The target is a BACON domain-containing protein from Muribaculaceae.

Target sequence: MKRKLSHIIFAAAALLAAVSCSKEEAPVIPLHLTVSTYEVSFDAAGGNQQIDYCYSGDWTEAAEECDWLDTKLFISQEDGSMKTLSITAEENTTGKAREAEIILSVMREGDQPGSIIERLDRVVTVRQAGE

Starting minibinder sequence: MDERLLELIRRYLESGDEEDALAVYEEARRAAGDSYQDLQDYLMATANEVGPDFDRARFSALLDFFERAYLENQ

Backbone model:
């Protein structure tokens, strides 16, 4: 019954978009994730080690597969591209050498908030002496 | 290990000059190819060989330069 209000506006908007639209292709850096080492070792006493990483994409995550590691991704913009991954290992009181993986991930978000259109995972292997 | 790349990185870390950063990028492209992941992997692996007290901020600026150079050559 009422179908008159929006047709003329589309023509004007299309003209403005065509005139003001820049045809620049924004260069896109490929998604990447690089760590300075993929193997980290601790004595049985444990402690803290910091290693370098760099990435592209919209955000990063780190996940430990055990409860004797703690990780922190430092993403300070003042550091530029080279970032710090902090790894803390608990003391090993089991008497046996142990091993775990830290999975680092970078993601690129799609047009919808929270959607992921691209993902890379890298694995850092952590080994700890038993004695 | 690419001894030429390491020498060029050390030169850049001493000078901070973009001409030296370009020399690092060109050698990395020659040695590791066109893949951005491979270029970054190669550069970052060399960080371990530079030594424990290198200028970390200047190395980070080199990574930034690699990004710009890659985009300009695409």
């Amino acid at each position: 019954m009422k179908r008159k209000l929006s047709h003329i506006i589309f023509a004007a908007a299309a003209l403005l978009a065509a005139v003001s639209c820049s045809k620049e292709e924004a260069p896109v850096i490929p998604l990447h994730l690089t760590v300075s080492t993929y193997e980290v070792s601790f004595d049985a006493a444990g402690g803290n080690q910091q290693i370098d990483y760099c990435y592209s994409g919209d955000w990063t995550e780190a996940a430990e597969e055990c409860d004797w590691l703690d990780t922190k991704l430092f993403i300070s913009q003042e550091d530029g591209s080279m970032k710090t991954l902090s790894i803390t290992a608990e003391e090993n009181t089991t008497g046996k050498a142990r091993e775990a993986e830290i999975i680092l991930s970078v993601m690129r978000e799609g047009d919808q908030p929270g959607s992921i259109i691209e993902r890379l995972d890298r694995v850092v292997t952590v080994r700890q002496a038993g004695e | 290990m690419d001894e030429r790349l390491l020498e060029l990185i050390r030169r850049y870390l001493e000078s901070g000059d973009e001409e030296d950063a370009l020399a690092v990028y060109e050698e990395a492209r020659r040695a590791a190819g066109d893949s951005y992941q491979d270029l970054q992997d190669y550069l970052m692996a060399t960080a371990n060989e530079v030594g424990p007290d290198f200028d970390r901020a200047r190395f980070s600026a080199l990574l930034d330069f690699f990004e710009r150079a890659y985009l300009e050559n695409q």

All structures and binding outcomes here are computed predictions, not measurements.

Round 1. What is the binding verdict on R56T, with the starting design as the reference?

Prediction: Unfavorable, with much weaker binding. Arg56, on the binder's fourth helix, forms a salt bridge with the target's Asp52, lies against Met82, and hydrogen-bonds to Thr84 and the Lys83 backbone. Threonine is short and uncharged, so it probably cannot do this work. The variant cannot be placed reliably on the target, leaving its contacts unknown. Arg56 stays.

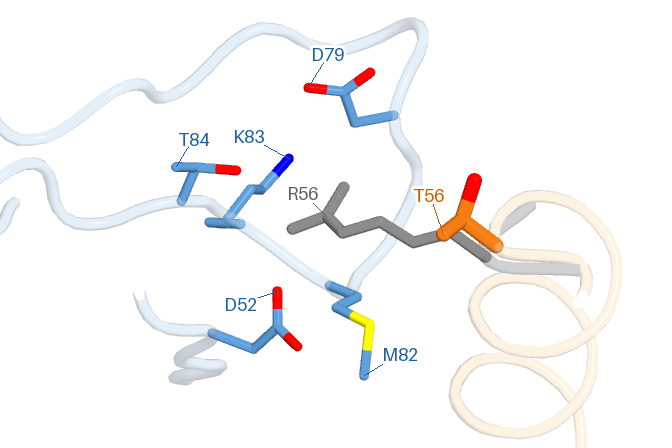
R56T overlaid on the earlier design's pose near target Asp52, Met82, Lys83 and Thr84, with the old side chain gray, the new one orange and target residues blue. Only one of the repeated predictions is pictured each time, with dashes for its possible hydrogen bonds; only those that persist from model to model count as bonds in the text.

Round 2. Is the A28V variant expected to bind the target more tightly than the reference?

Prediction: Yes, it binds more tightly. Position 28 is on the binder's second helix, and neither alanine nor valine touches the target consistently. Elsewhere, binder Asp41 gains a hydrogen bond to target Tyr38. Valine might fill space within the binder, but the contacts offer no direct explanation. A28V joins the reference.

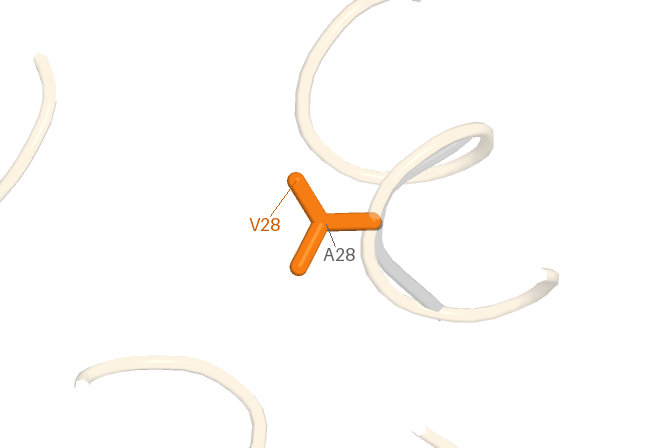
A28V, with the old binder overlaid on the new pose and no target residue near enough to draw.

Round 3. Should Y36L/A57E/D64R be considered a gain-of-binding variant?

Prediction: Yes, it gains binding. On the fourth helix, Asp64 only hydrogen-bonds to target Ser81. Arg64 keeps that bond, reaches along the target's loop from Glu78 to Gly80, and forms a salt bridge with Glu78. On the third helix, Leu36 retains tyrosine's contacts with target Pro30 and His32 but gives up Ile29. Position 57 has no lasting target contact before or after.

Nearby bonds shift too: binder Gln37 and Glu67 gain partners in target Arg122 and His32, while binder Asp41 lets go of Tyr38 and Arg122. A positive charge beside an acidic loop is a plausible benefit, but no mutation is tested alone. All three are carried forward.

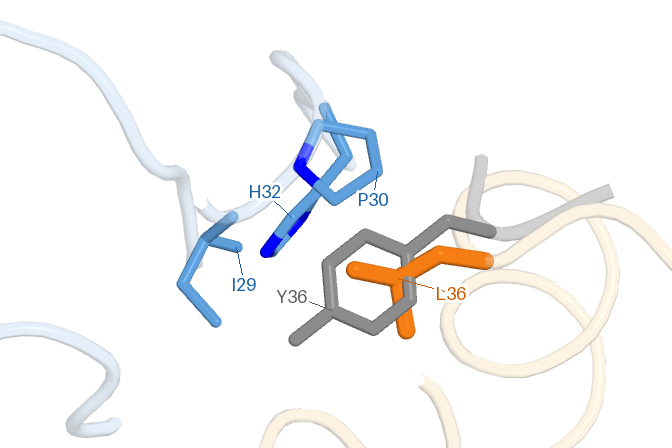
Y36L beside target Ile29, Pro30 and His32.

Round 4. Where does Q40M stand relative to the reference in predicted binding?

Prediction: Level with the reference. Glutamine and methionine at this third-helix position both rest against target His32. They are similar in size, and the contact seems not to need glutamine's polar tip. Elsewhere, some polar contacts form and others break. The reference is unchanged.

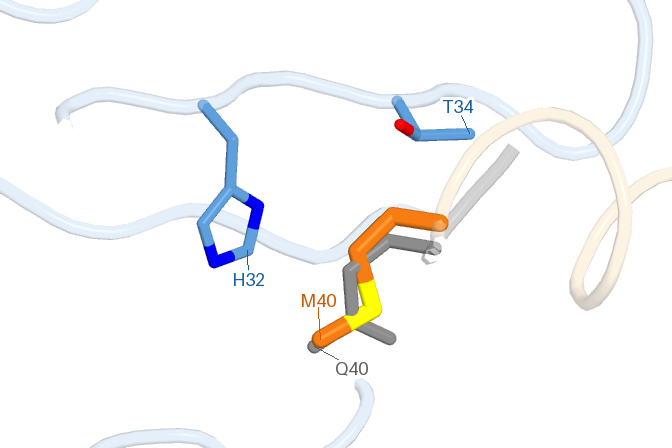
Q40M near target His32 and Thr34.

Round 5. What is the binding verdict on Q40M/A47R?

Prediction: Favorable, with stronger binding. Met40 again simply takes over the contact with target His32. Further along the third helix, Ala47 has no regular target contact, whereas Arg47 reaches Met82 and forms a salt bridge with Asp52. That target aspartate now pairs with both Arg47 and Arg56 of the binder. Since Q40M alone is neutral, the gain most likely comes from A47R. Both mutations enter the reference.

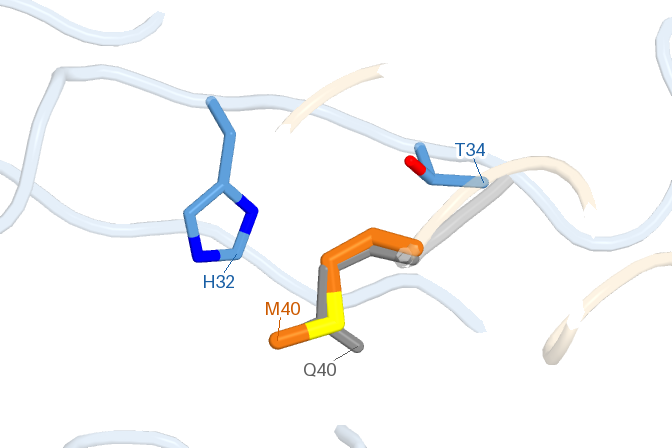
The Q40M mutation of Q40M/A47R, near target His32 and Thr34.

Round 6. Is the Y70F variant expected to bind more tightly than the reference?

Prediction: No, binding is essentially unchanged. Near the end of the fourth helix, either ring lies against target Pro30. Aromatic faces pair well with proline, and the tyrosine hydroxyl appears to add little. Tyr70 stays.

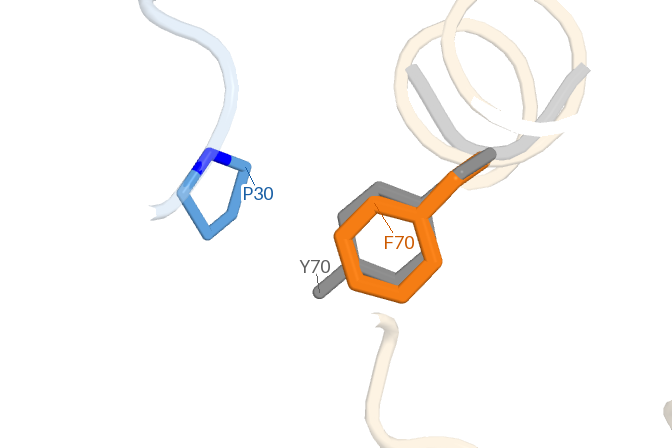
Y70F beside target Pro30.

Round 7. Should Q37S/M44F/L71R be considered a gain-of-binding variant?

Prediction: No, it loses a great deal of binding. On the third helix, Gln37 touches target His32 and hydrogen-bonds to the Leu33 backbone, Thr34 and Arg122. The shorter serine keeps only the Arg122 bond. Met44, on the same helix, lies across target Thr34, Ser36, Asp52, Tyr53, Cys54 and Met82. Phenylalanine touches these and Val35, though a rigid ring may fit less comfortably. Arg71, like the leucine it replaces, meets target Pro27 and Ile29, but brings charge to a nonpolar patch. Any of these could contribute, and none is kept.

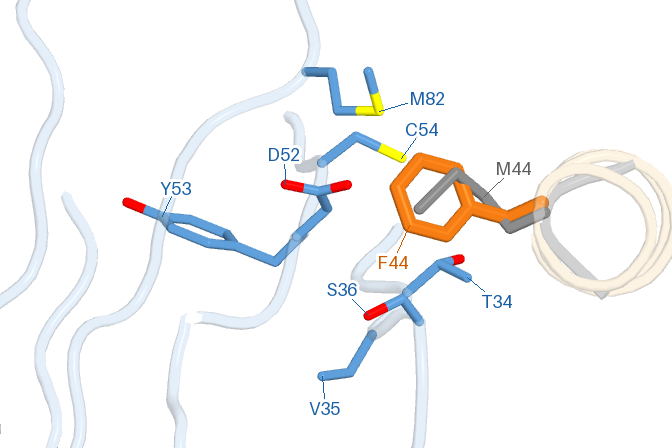
M44F, with the old binder overlaid on the new pose, among target Thr34, Val35, Ser36, Asp52, Tyr53, Cys54 and Met82.

Round 8. Where does Q37F/E67Q/Y70F stand relative to the reference in predicted binding?

Prediction: Far behind the reference. Phe37 leans against target Thr34 and Arg122, but its ring cannot make glutamine's hydrogen bonds. On the fourth helix, Gln67 preserves glutamate's contact with target Ile29 and its bond to His32, while Phe70 still meets Pro30. Y70F is neutral alone, so the lost bonds at position 37 are the leading suspect, although removing the charge at 67 may also matter. The variant is dropped.

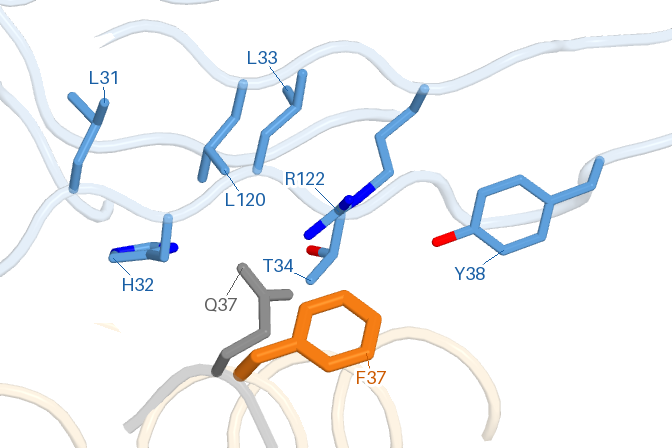
Q37F near target His32, Leu33, Thr34 and Arg122.

Round 9. What is the binding verdict on L71F?

Prediction: Unfavorable, with weaker binding. Leu71, at the end of the fourth helix, touches both Pro27 and Ile29 in a target loop. Phenylalanine keeps only Ile29. Both side chains are hydrophobic, which suggests that leucine's branched shape suits this patch better than a flat ring does. Leu71 stays.

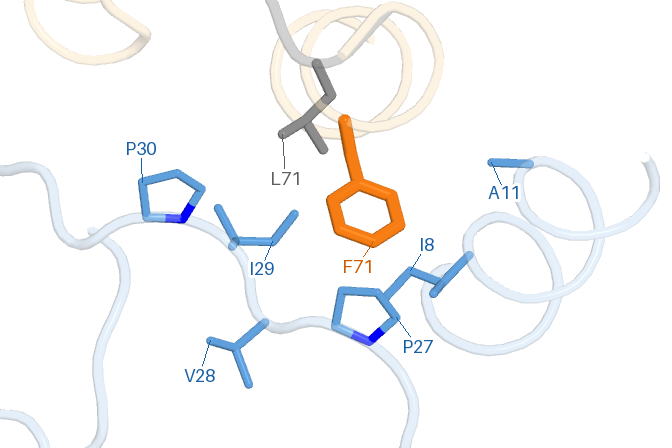
L71F near target Pro27, Val28, Ile29 and Pro30.

Round 10. Is the R56L variant expected to bind more tightly than the reference?

Prediction: No, binding is weaker. Leucine preserves the contact with target Met82 but loses the Asp52 salt bridge and the Thr84 hydrogen bond. Binder Arg47 also sits less closely against Asp52. Together with R56T, this suggests that the position needs arginine's charged tip as well as its nonpolar stem. Arg56 is retained.

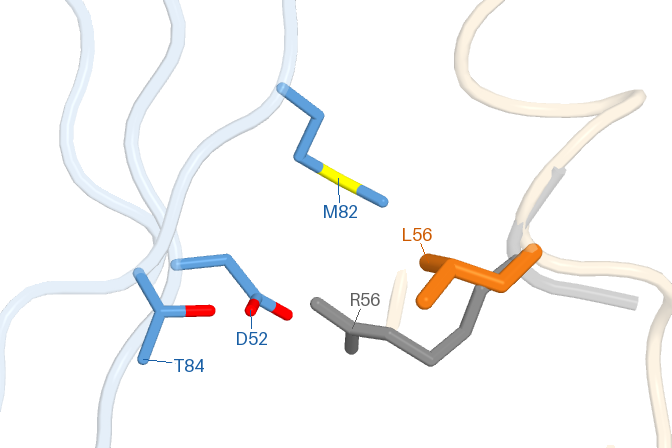
R56L beside target Asp52, Met82 and Thr84.

Round 11. Should M40W be considered a gain-of-binding variant?

Prediction: No, it loses binding by a wide margin. Methionine touches only target His32, while tryptophan also reaches Thr34, Cys54 and Tyr55. Its neighbors lose out, however: binder Leu36 leaves target Pro30, and binder Met44 leaves Asp52 and Tyr53. The bulky ring probably disturbs the seating of the third helix, so extra contacts at one residue need not improve the whole fit. Met40 stays.

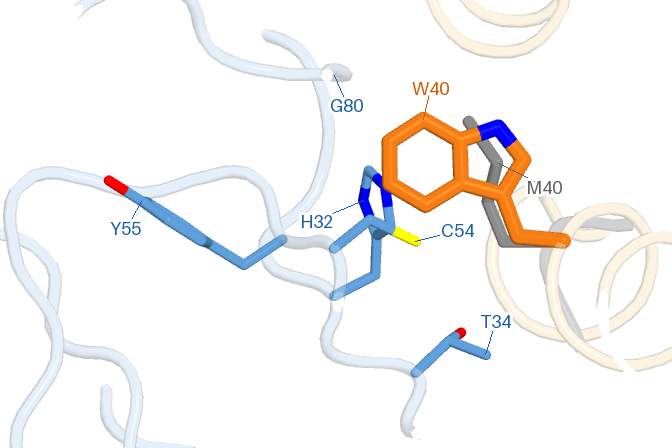
M40W among target His32, Thr34, Cys54, Tyr55 and Gly80.

Round 12. Where does E67M stand relative to the reference in predicted binding?

Prediction: Behind the reference. Glu67 rests against target Ile29 and hydrogen-bonds to His32. Methionine touches both, plus Gly80, but the hydrogen bond is gone. The added nonpolar contact apparently does not make up for it. Glu67 stays.

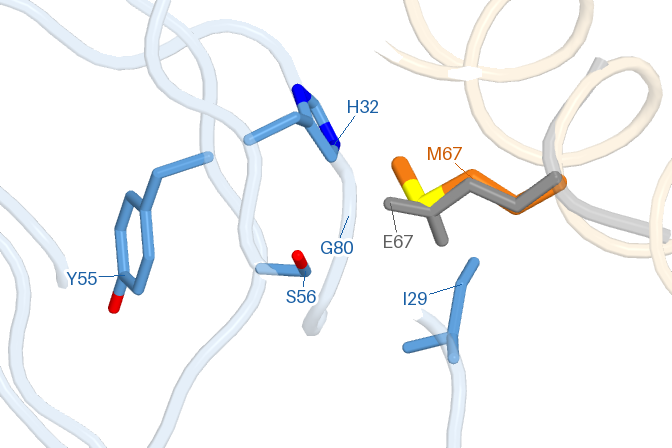
E67M near target Ile29, His32 and Gly80.

Round 13. What is the binding verdict on S60D/L63M?

Prediction: Unfavorable, with weaker binding. Both positions are on the fourth helix. Ser60 sits against target Ser81 and hydrogen-bonds to the Met82 backbone. Aspartate keeps the Ser81 contact but loses the bond. Met63 touches target Cys54 and Met82, just as leucine does. Elsewhere, binder Arg64 comes close to the like-charged target Lys83, and binder Phe54 loses Met82. The missing backbone bond is a plausible cause, but the mutations are not tested separately. Neither is kept.

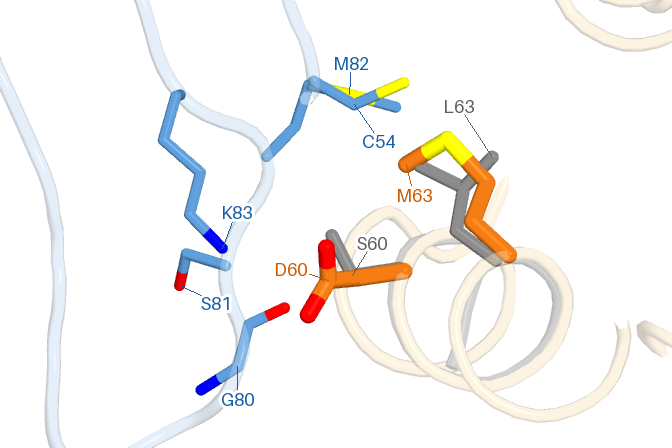
S60D and L63M near target Cys54, Ser81, Met82 and Lys83.

Round 14. Is the Y70H variant expected to bind more tightly than the reference?

Prediction: No, binding is about the same. Histidine's smaller, more polar ring lies against target Pro30, as tyrosine's does. With Y70F also neutral, this position seems tolerant of different rings. The reference keeps Tyr70.

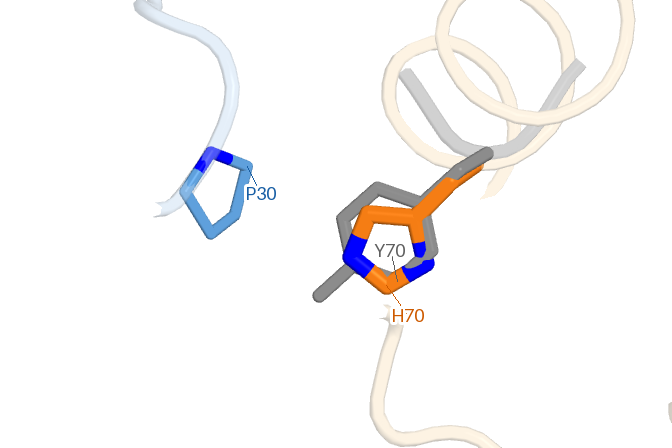
Y70H beside target Pro30.

Round 15. Should L36N/D41E/R56E be considered a gain-of-binding variant?

Prediction: No, it loses much of its binding. Leu36 sits against target Pro30 and His32, whereas the polar asparagine only grazes that loop. On the third helix, Glu41 keeps aspartate's hydrogen bond to target Thr34 and adds one to Tyr38. Glu56 still touches Met82, but loses the links to Asp52 and Thr84 and brings negative charge toward the target's aspartate. That reversal is a likely cause, given the other mutations at 56, though its share is unknown. The variant is dropped.

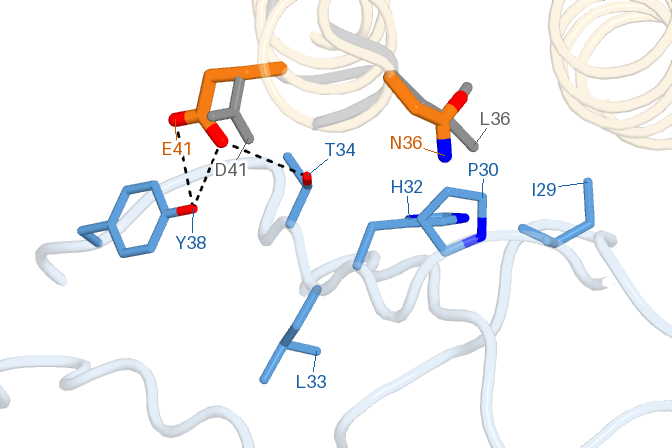
D41E and L36N, with the old binder overlaid on the new pose, near target Pro30, His32, Thr34 and Tyr38.

Round 16. Where does L63V stand relative to the reference in predicted binding?

Prediction: Behind the reference. Leucine reaches the target's sulfur-containing Cys54 and Met82. Valine, one carbon shorter, touches Ser81 instead, and binder Arg64 loses its hydrogen bond to that serine. Valine probably leaves the hydrophobic patch underfilled. Leu63 stays.

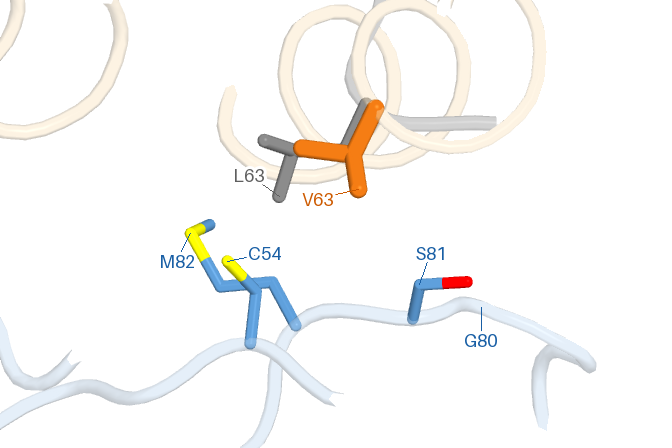
L63V near target Cys54, Ser81 and Met82.

Round 17. What is the binding verdict on S60T?

Prediction: Unfavorable, with far weaker binding. Threonine keeps serine's contact with target Ser81 and its bond to the Met82 backbone, and also touches Gly80. Other bonds rearrange: binder Arg64 trades its salt bridge with target Glu78 for a bond to the Tyr55 backbone, and binder Asp41 replaces Gln37 at target Arg122. The added methyl group may crowd the target's loop, although the contacts do not fully explain so large a loss. Ser60 stays.

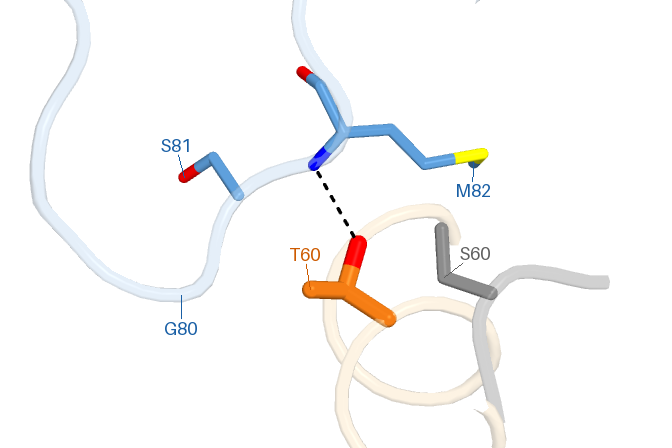
S60T beside target Gly80, Ser81 and Met82.

Round 18. Is the Q37D/M40H/M44Q variant expected to bind more tightly than the reference?

Prediction: No, binding is much weaker. Asp37 keeps the target's His32 and Leu33 contacts and forms a salt bridge with Arg122, but loses the Thr34 bond. His40 hydrogen-bonds to target His32 where methionine simply rests against it. Gln44 exchanges methionine's broad contact across the target's strands for a hydrogen bond to Thr34, and binder Asp41 switches from Thr34 to Tyr38. Losing the nonpolar coverage at 44 may be the largest cost, but no mutation is isolated. None is kept.

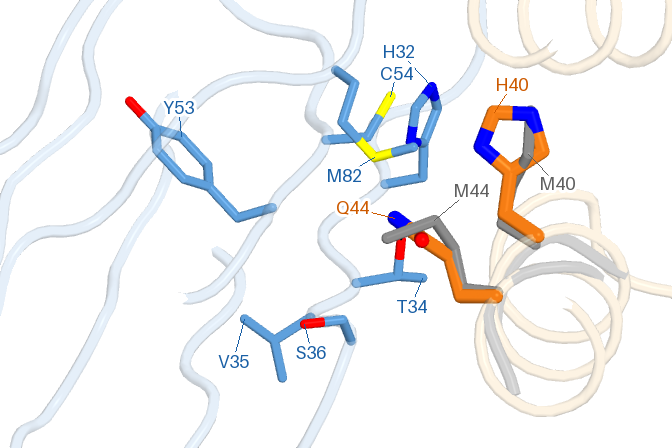
M44Q and M40H, with the old binder overlaid on the new pose, near target His32, Thr34, Ser36, Tyr53, Cys54 and Met82.

The best design is the round 5 variant, which carries A28V/Y36L/Q40M/A47R/A57E/D64R. It is predicted to bind far better than the starting design, with a confidently modelled interface.

Final sequence: MDERLLELIRRYLESGDEEDALAVYEEVRRAAGDSLQDLMDYLMATRNEVGPDFDRERFSALLRFFERAYLENQ

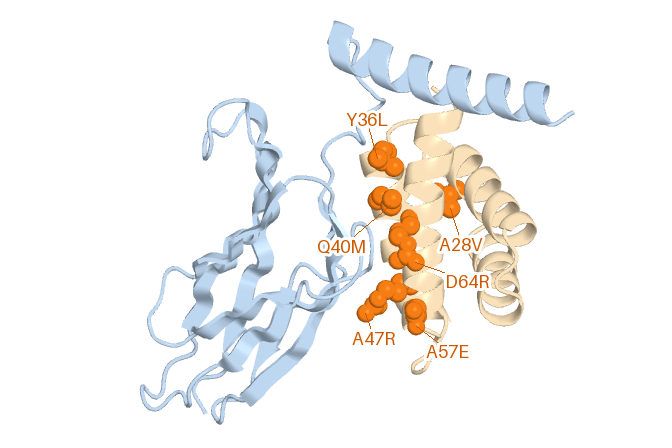
The final complex, with the target pale blue, the binder pale orange and the side chains that differ from the start as orange spheres.

For this target, the predictions favor a nonpolar center flanked by well-placed polar groups on the binder's third and fourth helices. Binder Met44 and Leu63 cover the patch around target Cys54 and Met82, with Phe54 and Phe59 also meeting Met82. Arginines at binder positions 47 and 56 pair with target Asp52, and Arg64 pairs with Glu78. Binder Gln37, Asp41, Ser60 and Glu67 supply hydrogen bonds, while Leu36 and Leu71 meet the target's loop from Pro27 to His32. The evidence for positions 36, 37, 41, 44 and 64 comes only from combined mutations. Val28 is favored for reasons the interface does not reveal.

The predictions tolerate glutamine or methionine at binder position 40, and tyrosine, phenylalanine or histidine at 70. They disfavor replacing Arg56, removing the hydrogen-bonding group at 67, shortening Leu63, or adding bulk at 40, 60 or 71. A new contact looks most promising when it leaves the neighboring ones in place.